Substitutions in a nanobody designed against a nuclear transport factor 2 family protein

The target was a nuclear transport factor 2 family protein from Alphaproteobacteria.

Target sequence: MSESKDAVLRFYEAAASGDPDALAATVHEDFRAEAPPMLPWGGVTEGRDAVIARILPQLAANLNLETLKIASIYGEGEKVFVTLTAETLRGEPVMLGEDWTLRDGKPAAVRVYWFDPRPITDALAD

Starting nanobody, numbered sequentially rather than by an antibody scheme: QVQLVESGGGLVQAGGSLRLSCAASESISSLLDVGWFRQAPGPEREFVATILIDNGYTYYRNSVKGRFTISRDNAKNTVYLQMNNMKPEDTAVYYCAAFRPSDGDGPDPILYWGQGTQVTVSS

Co-folded model of the target and the binder:
Amino acid sequence: MSESKDAVLRFYEAAASGDPDALAATVHEDFRAEAPPMLPWGGVTEGRDAVIARILPQLAANLNLETLKIASIYGEGEKVFVTLTAETLRGEPVMLGEDWTLRDGKPAAVRVYWFDPRPITDALAD
Amino acid sequence: QVQLVESGGGLVQAGGSLRLSCAASESISSLLDVGWFRQAPGPEREFVATILIDNGYTYYRNSVKGRFTISRDNAKNTVYLQMNNMKPEDTAVYYCAAFRPSDGDGPDPILYWGQGTQVTVSS
Repeated sequence: MSESKDAVLRFYEAAASGDPDALAATVHEDFRAEAPPMLPWGGVTEGRDAVIARILPQLAANLNLETLKIASIYGEGEKVFVTLTAETLRGEPVMLGEDWTLRDGKPAAVRVYWFDPRPITDALAD
Repeated sequence: QVQLVESGGGLVQAGGSLRLSCAASESISSLLDVGWFRQAPGPEREFVATILIDNGYTYYRNSVKGRFTISRDNAKNTVYLQMNNMKPEDTAVYYCAAFRPSDGDGPDPILYWGQGTQVTVSS
């Protein structure tokens, strides 16, 4: 397991703990996240504080984070790609790919891909 | 550009209560999320609570769950943090933070900060 893969795994472990301080410790202060634009948390969110204050609550409001499972993890150098599955709060399955970029062995950015965003976007249309 | 003004800070005895207010210069219904951070001397700023404007969902750091309540009043363009059963470790400068789309366009949120209000909890 590479150091970069381990650093990304620590992020997921911290996210599952429900402790925003633990999560903050896993990423750079200038951490950025990019999510599909049709989601309520879509677009680019710049900064660790902003990601924690905006993205994490949105995920908790829409997904059952206890169901999150890593399906695969790939990495070379300071790039890591994770595929994962989870369920919405209504039990609907979702599949995601997360494209991580590290800097100096610590996560600096993530770009998130959804296989099918409709479990979230259909609920918004209601 | 959103302006945020915090008020309601002060000195309180341990076990006491305070309510912080964050008044926004525009309608809070046009914001994505509004929340609170705090900073004690030395350590980095830490997340406290947020409210999602579109659906009213609230999210708290674990150490304040059951003691703090975030709420909003759209008519007053204000978000509140009710802090009950306060402890000395709650002593910090509390900052309001709000997110909105860039100039109201697109999905790229911009984060705005207030100037902070001091909260001190004496034992």

All structures and binding changes came from computational prediction, and none was measured.

In the Y57→H variant, predicted recognition of the target was poorer than in the starting design. The CDR2 tyrosine had lain against target A60 and A61, whereas histidine reached only A61, and the salt bridge from binder D33 to target R54 also disappeared. A smaller, more polar ring probably covered these alanines less well. The starting sequence remained the working design.

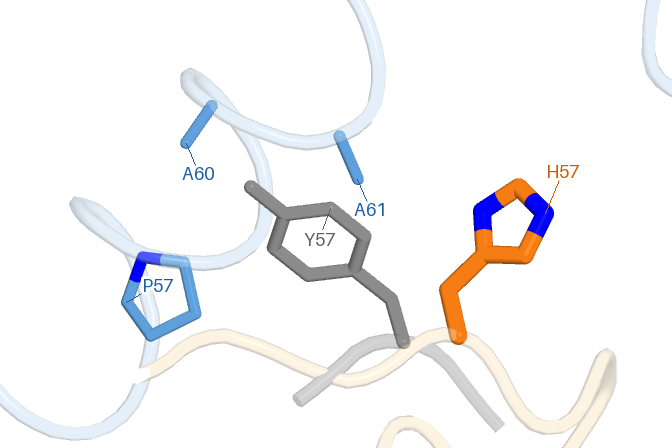
Y57→H beside target P57, A60 and A61, with the old side chain gray, the new one orange and target residues blue. These views use one predicted model apiece and draw its polar contacts as dashes; a bond that most other predictions lack is treated as absent in the text.

Under D33→S + Y57→F + I110→L, predicted affinity went up sharply. Serine in CDR1 gave up the salt bridge to target R54 and found no steady partner. Phenylalanine kept target A60 and A61 and added P57, while leucine in CDR3 settled against target R54, where isoleucine had made no lasting contact. Binder L32 also gained target P40, W41 and Q58, although a few contacts elsewhere lapsed. Nonpolar packing may have outweighed the lost charge pair, but this variant could not apportion the credit. All three substitutions entered the working design.

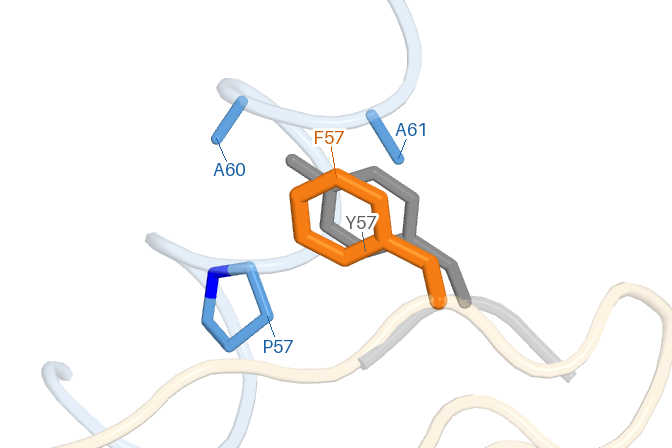
Y57→F with target P57, A60 and A61.

The binder was modified through L32→Y + L52→R + F57→W, and its predicted affinity fell steeply. Binder L32 had touched target P40, W41, R54 and Q58, while L52 and F57 in CDR2 had covered the helical stretch from target P57 to A61. The variant could not be placed reliably on the target, so its contacts were unknown. Added bulk or the new charge could have disrupted the fit, and the set was discarded.

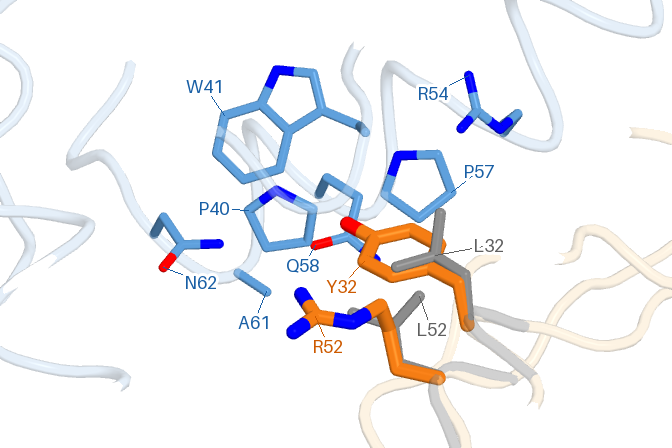
L32→Y and L52→R laid onto the earlier design's pose, near target P40, W41, R54, P57, Q58 and A61.

P101→D left the nanobody a much weaker binder in the model. The CDR3 proline had only grazed target P40 and R54, and aspartate rested against P40 without forming a salt bridge to R54. Losing proline's restraint on the loop, or putting a charge against a nonpolar ring, may have been the cost. Proline was kept.

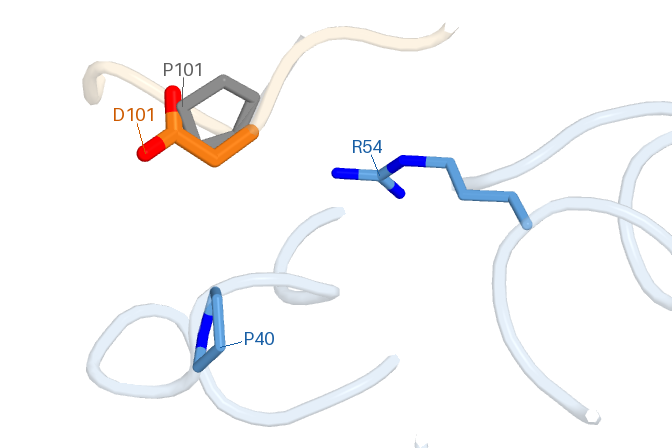
P101→D with target P40 and R54.

In the R100→N variant, predicted recognition was about equal to that of the working design. Both CDR3 residues made a backbone hydrogen bond to target R54, which may explain why the side chain mattered little. A backbone hydrogen bond between binder F47 and target D49 was lost without evident penalty. R100 stayed.

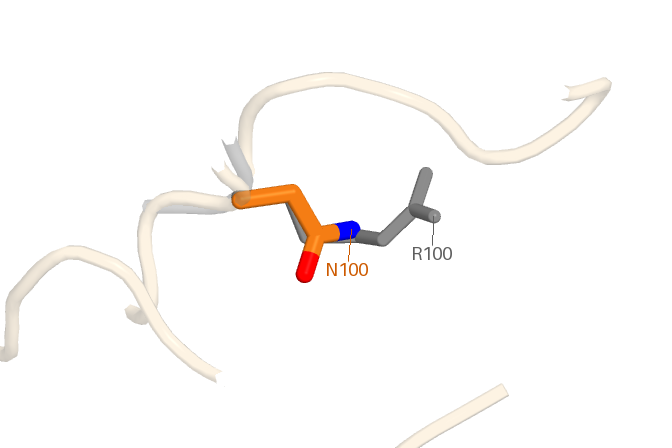
R100→N, with no target residue close enough to be drawn.

Under L32→M, computed affinity went down sharply. Methionine met the same target residues as the CDR1 leucine, namely P40, W41, R54 and Q58, so the contacts did not explain the loss. The branched, less flexible leucine may simply have fitted better, and it was retained.

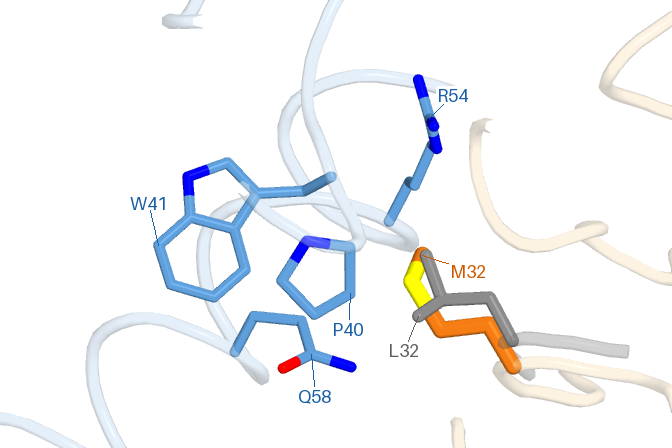
L32→M among target P40, W41, R54 and Q58.

The next modification was Y59→L, and predicted affinity rose. Like the tyrosine before it, this CDR2 leucine lay against target P20, L56 and P57. The gains appeared nearby, where binder T50 reached target A53 and binder N62 packed and hydrogen-bonded with target D21. A smaller aliphatic side chain probably suited this nonpolar patch and let its neighbors sit closer. L59 joined the working design.

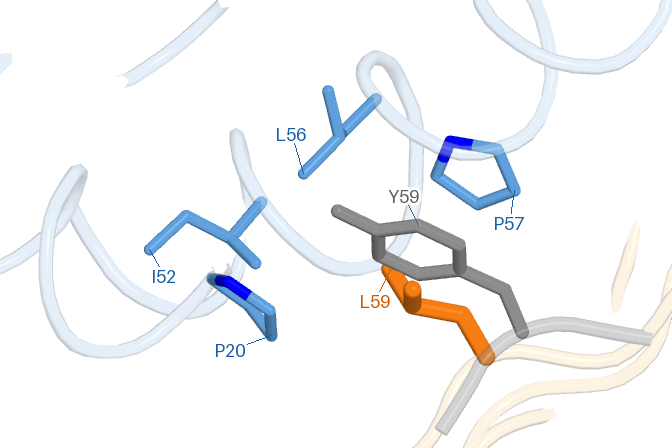
Y59→L with target P20, I52, L56 and P57.

N55→L + L59→A + R100→K made the nanobody a far weaker predicted binder, with no dependable bound arrangement. Binder N55 in CDR2 had only brushed target A61, and R100 had bonded through the backbone, whereas L59 had covered target P20, L56 and P57. Shortening that leucine to alanine was a plausible cause, but it was not tested alone. None of the three was adopted.

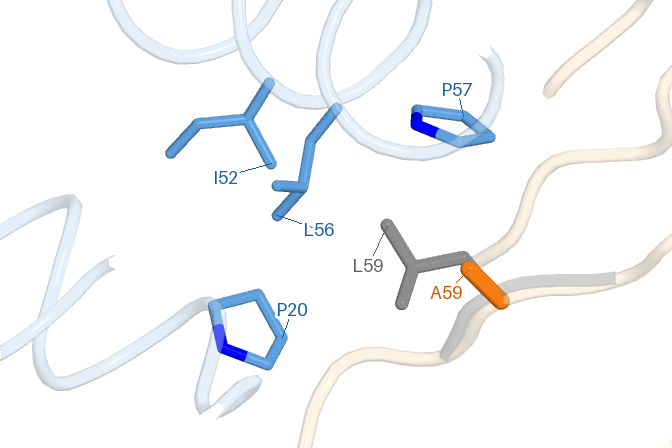
L59→A laid onto the earlier design's pose, near target P20, I52, L56 and P57.

In the I53→M + F57→Y + L59→Y variant, modelled recognition was far poorer than in the working design, and the position of the binder was uncertain. Binder I53 had no steady target contact, while F57 had rested on target P57 and A60, and L59 on the adjoining nonpolar patch. Both tyrosines restored starting residues, and the one at 59 had already compared unfavorably with leucine. The methionine could also have disturbed CDR2, so no single cause was established. The working design was unchanged.

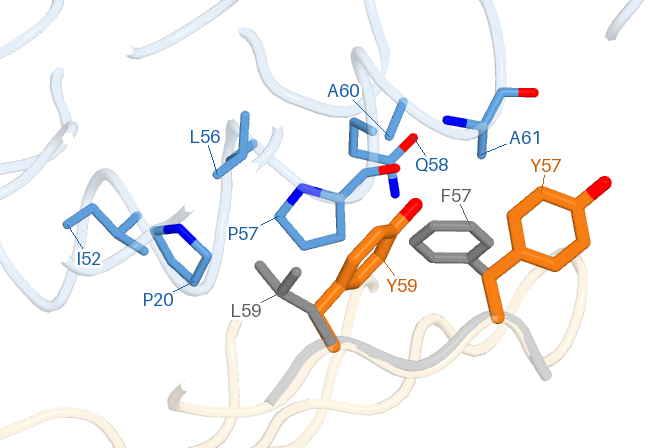
L59→Y and F57→Y laid onto the earlier design's pose, near target P20, I52, L56, P57, Q58, A60 and A61.

Under S33→D, predicted affinity dropped a long way. Serine had made glancing contact with target A53. The restored aspartate only skimmed A53 and R54, and did not recover its original salt bridge. A carboxylate at the interface probably cost more in lost hydration than it gained from the nearby arginine. This single reversal suggested that D33→S had contributed to the earlier gain, and serine was kept.

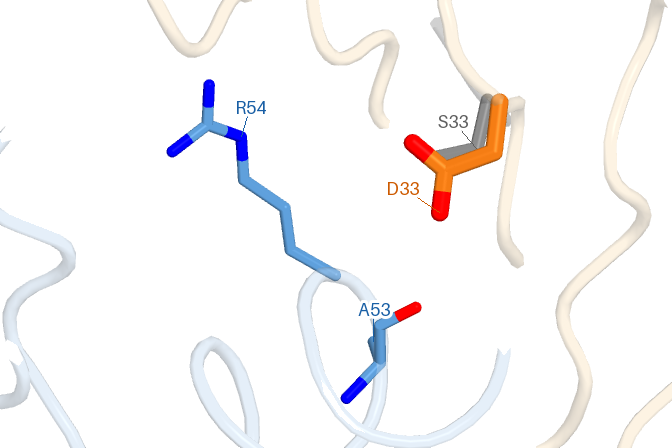
S33→D with target A53 and R54.

When the binder was modified through L59→M, its predicted affinity held about steady. Methionine preserved the packing against target P20, L56 and P57, although binder T50 lost touch with target A53. This patch apparently accepted either medium-sized nonpolar side chain, unlike the site around binder L32. Leucine remained.

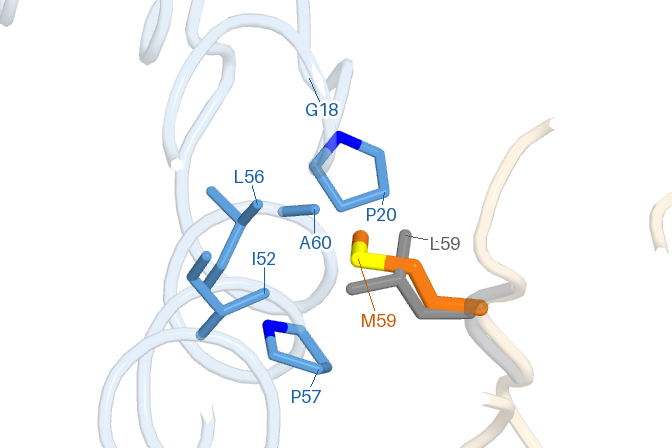
L59→M with target G18, P20, I52, L56, P57 and A60.

G106→S left the nanobody about as good a binder in the model. Neither residue at this CDR3 position made a persistent contact with the target, consistent with a part of the loop that had room for a small side chain. Glycine was retained.

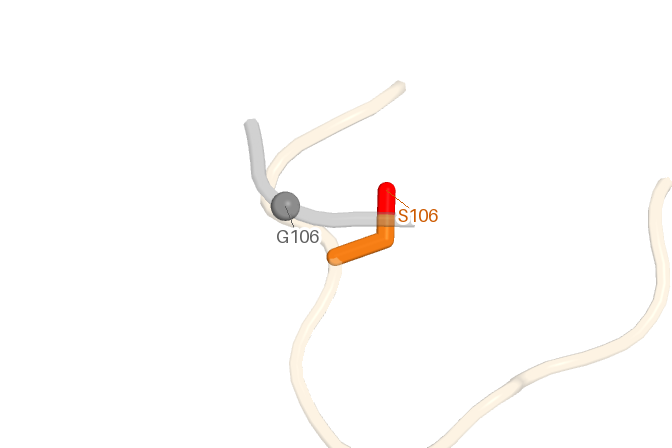
G106→S, with no target residue near enough to be shown.

In the T50→F variant, predicted recognition was much poorer than in the working design. The CDR2 threonine had packed against target A53 and P57 and hydrogen-bonded to the A53 backbone. Phenylalanine kept the packing but could not form that bond. Contacts from binder L32 to target W41 and from binder E44 to target E29 also disappeared, as did the hydrogen bond from binder N62 to target D21. The large ring may have shifted the binder against the helix, and the substitution was dropped.

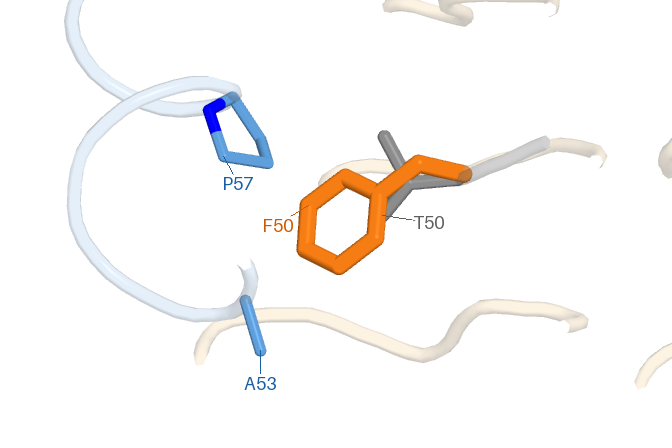
T50→F with target A53 and P57, with the old binder laid onto the new pose.

Under L52→Y, computed affinity went down steeply. The CDR2 leucine had lain against target P57 and Q58, and no trustworthy complex emerged with tyrosine. Together with the earlier variant containing R52, this suggested little room for a larger, more polar side chain against the helix. L52 stayed.

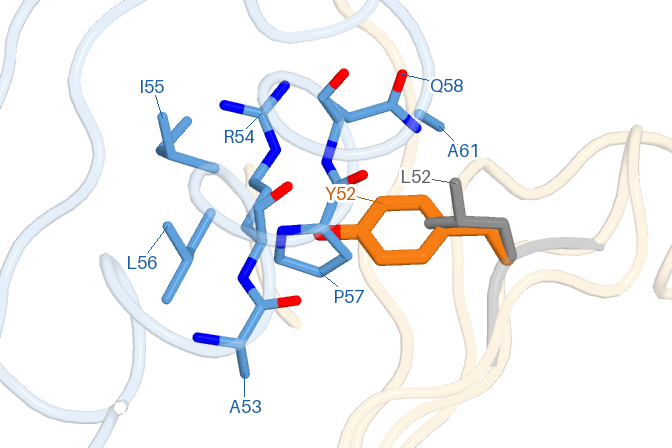
L52→Y laid onto the earlier design's pose, near target A53, R54, I55, L56, P57, Q58 and A61.

With the binder modified through F99→T, predicted affinity rose. The CDR3 phenylalanine had covered target A50, A53 and R54, and threonine kept the latter two. Binder S33 gained a hydrogen bond to the backbone of target A53, L111 reached target A50, and framework W113 reached target D49. In exchange, binder L32 lost target W41 and Q58, and F37 lost target A50. Removing the ring probably let the surrounding residues settle onto this alanine-rich helix face. T99 was carried into the working design.

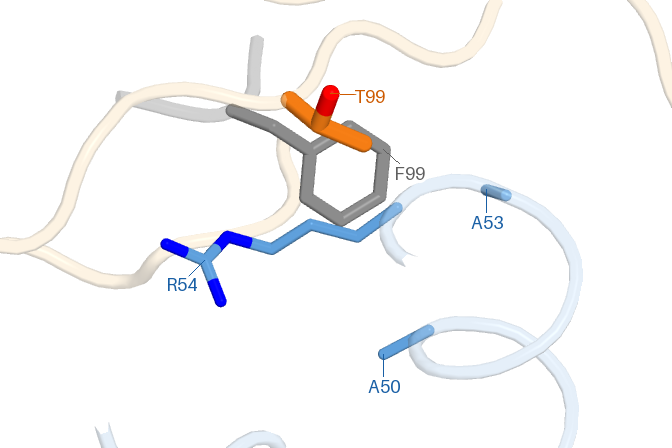
F99→T with target A50, A53 and R54.

L59→R left the nanobody a much weaker predicted binder, and its placement on the target could not be resolved. Leucine had been packing against target L56 and P57. A long, charged side chain was probably a poor match for a patch that had favored leucine and methionine. The substitution was not kept.

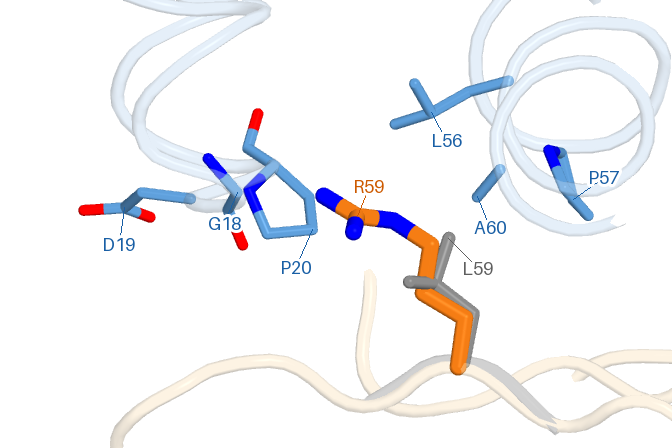
L59→R laid onto the earlier design's pose, near target G18, D19, P20, L56, P57 and A60.

The best design overall carried D33→S + Y57→F + Y59→L + F99→T + I110→L. It was predicted to bind far better than the starting nanobody, and its interface was modelled with confidence.

Final sequence: QVQLVESGGGLVQAGGSLRLSCAASESISSLLSVGWFRQAPGPEREFVATILIDNGFTLYRNSVKGRFTISRDNAKNTVYLQMNNMKPEDTAVYYCAATRPSDGDGPDPLLYWGQGTQVTVSS

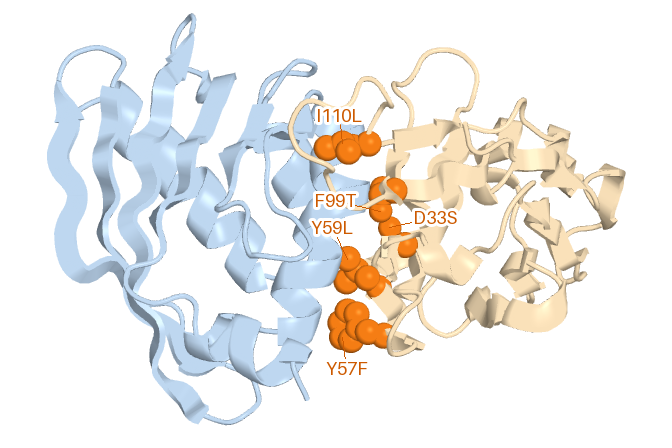
The final complex, with the target pale blue, the binder pale orange and side chains that differ from the start shown as orange spheres.

The predictions favored close, largely nonpolar packing along the target's helical surface from D49 to A61. In CDR2, they favored binder L52 against target P57 and Q58, leucine or methionine at 59 against target L56 and P57, and an aromatic ring at 57 over target A60 and A61, where phenylalanine was adopted only alongside other substitutions. Around target A53, R54 and P57, they favored small hydroxyl-bearing residues at binder positions 33, 50 and 99. Leucine was preferred at binder position 32, against target P40 and R54, and proline at 101. Binder L110 and the backbone at 100 also engaged target R54, while positions 100 and 106 tolerated the single substitutions tried.

The framework supplied further contacts whose importance was not tested: binder F37, F47 and W113 packed against the target, and binder E44 and R61 formed salt bridges with target R48 and D21, respectively. The predictions disfavored aromatic bulk at binder positions 50, 52, 59 and 99, methionine at 32, histidine at 57, arginine at 59, and aspartate at 33 or 101, despite the nearby positive charge of target R54.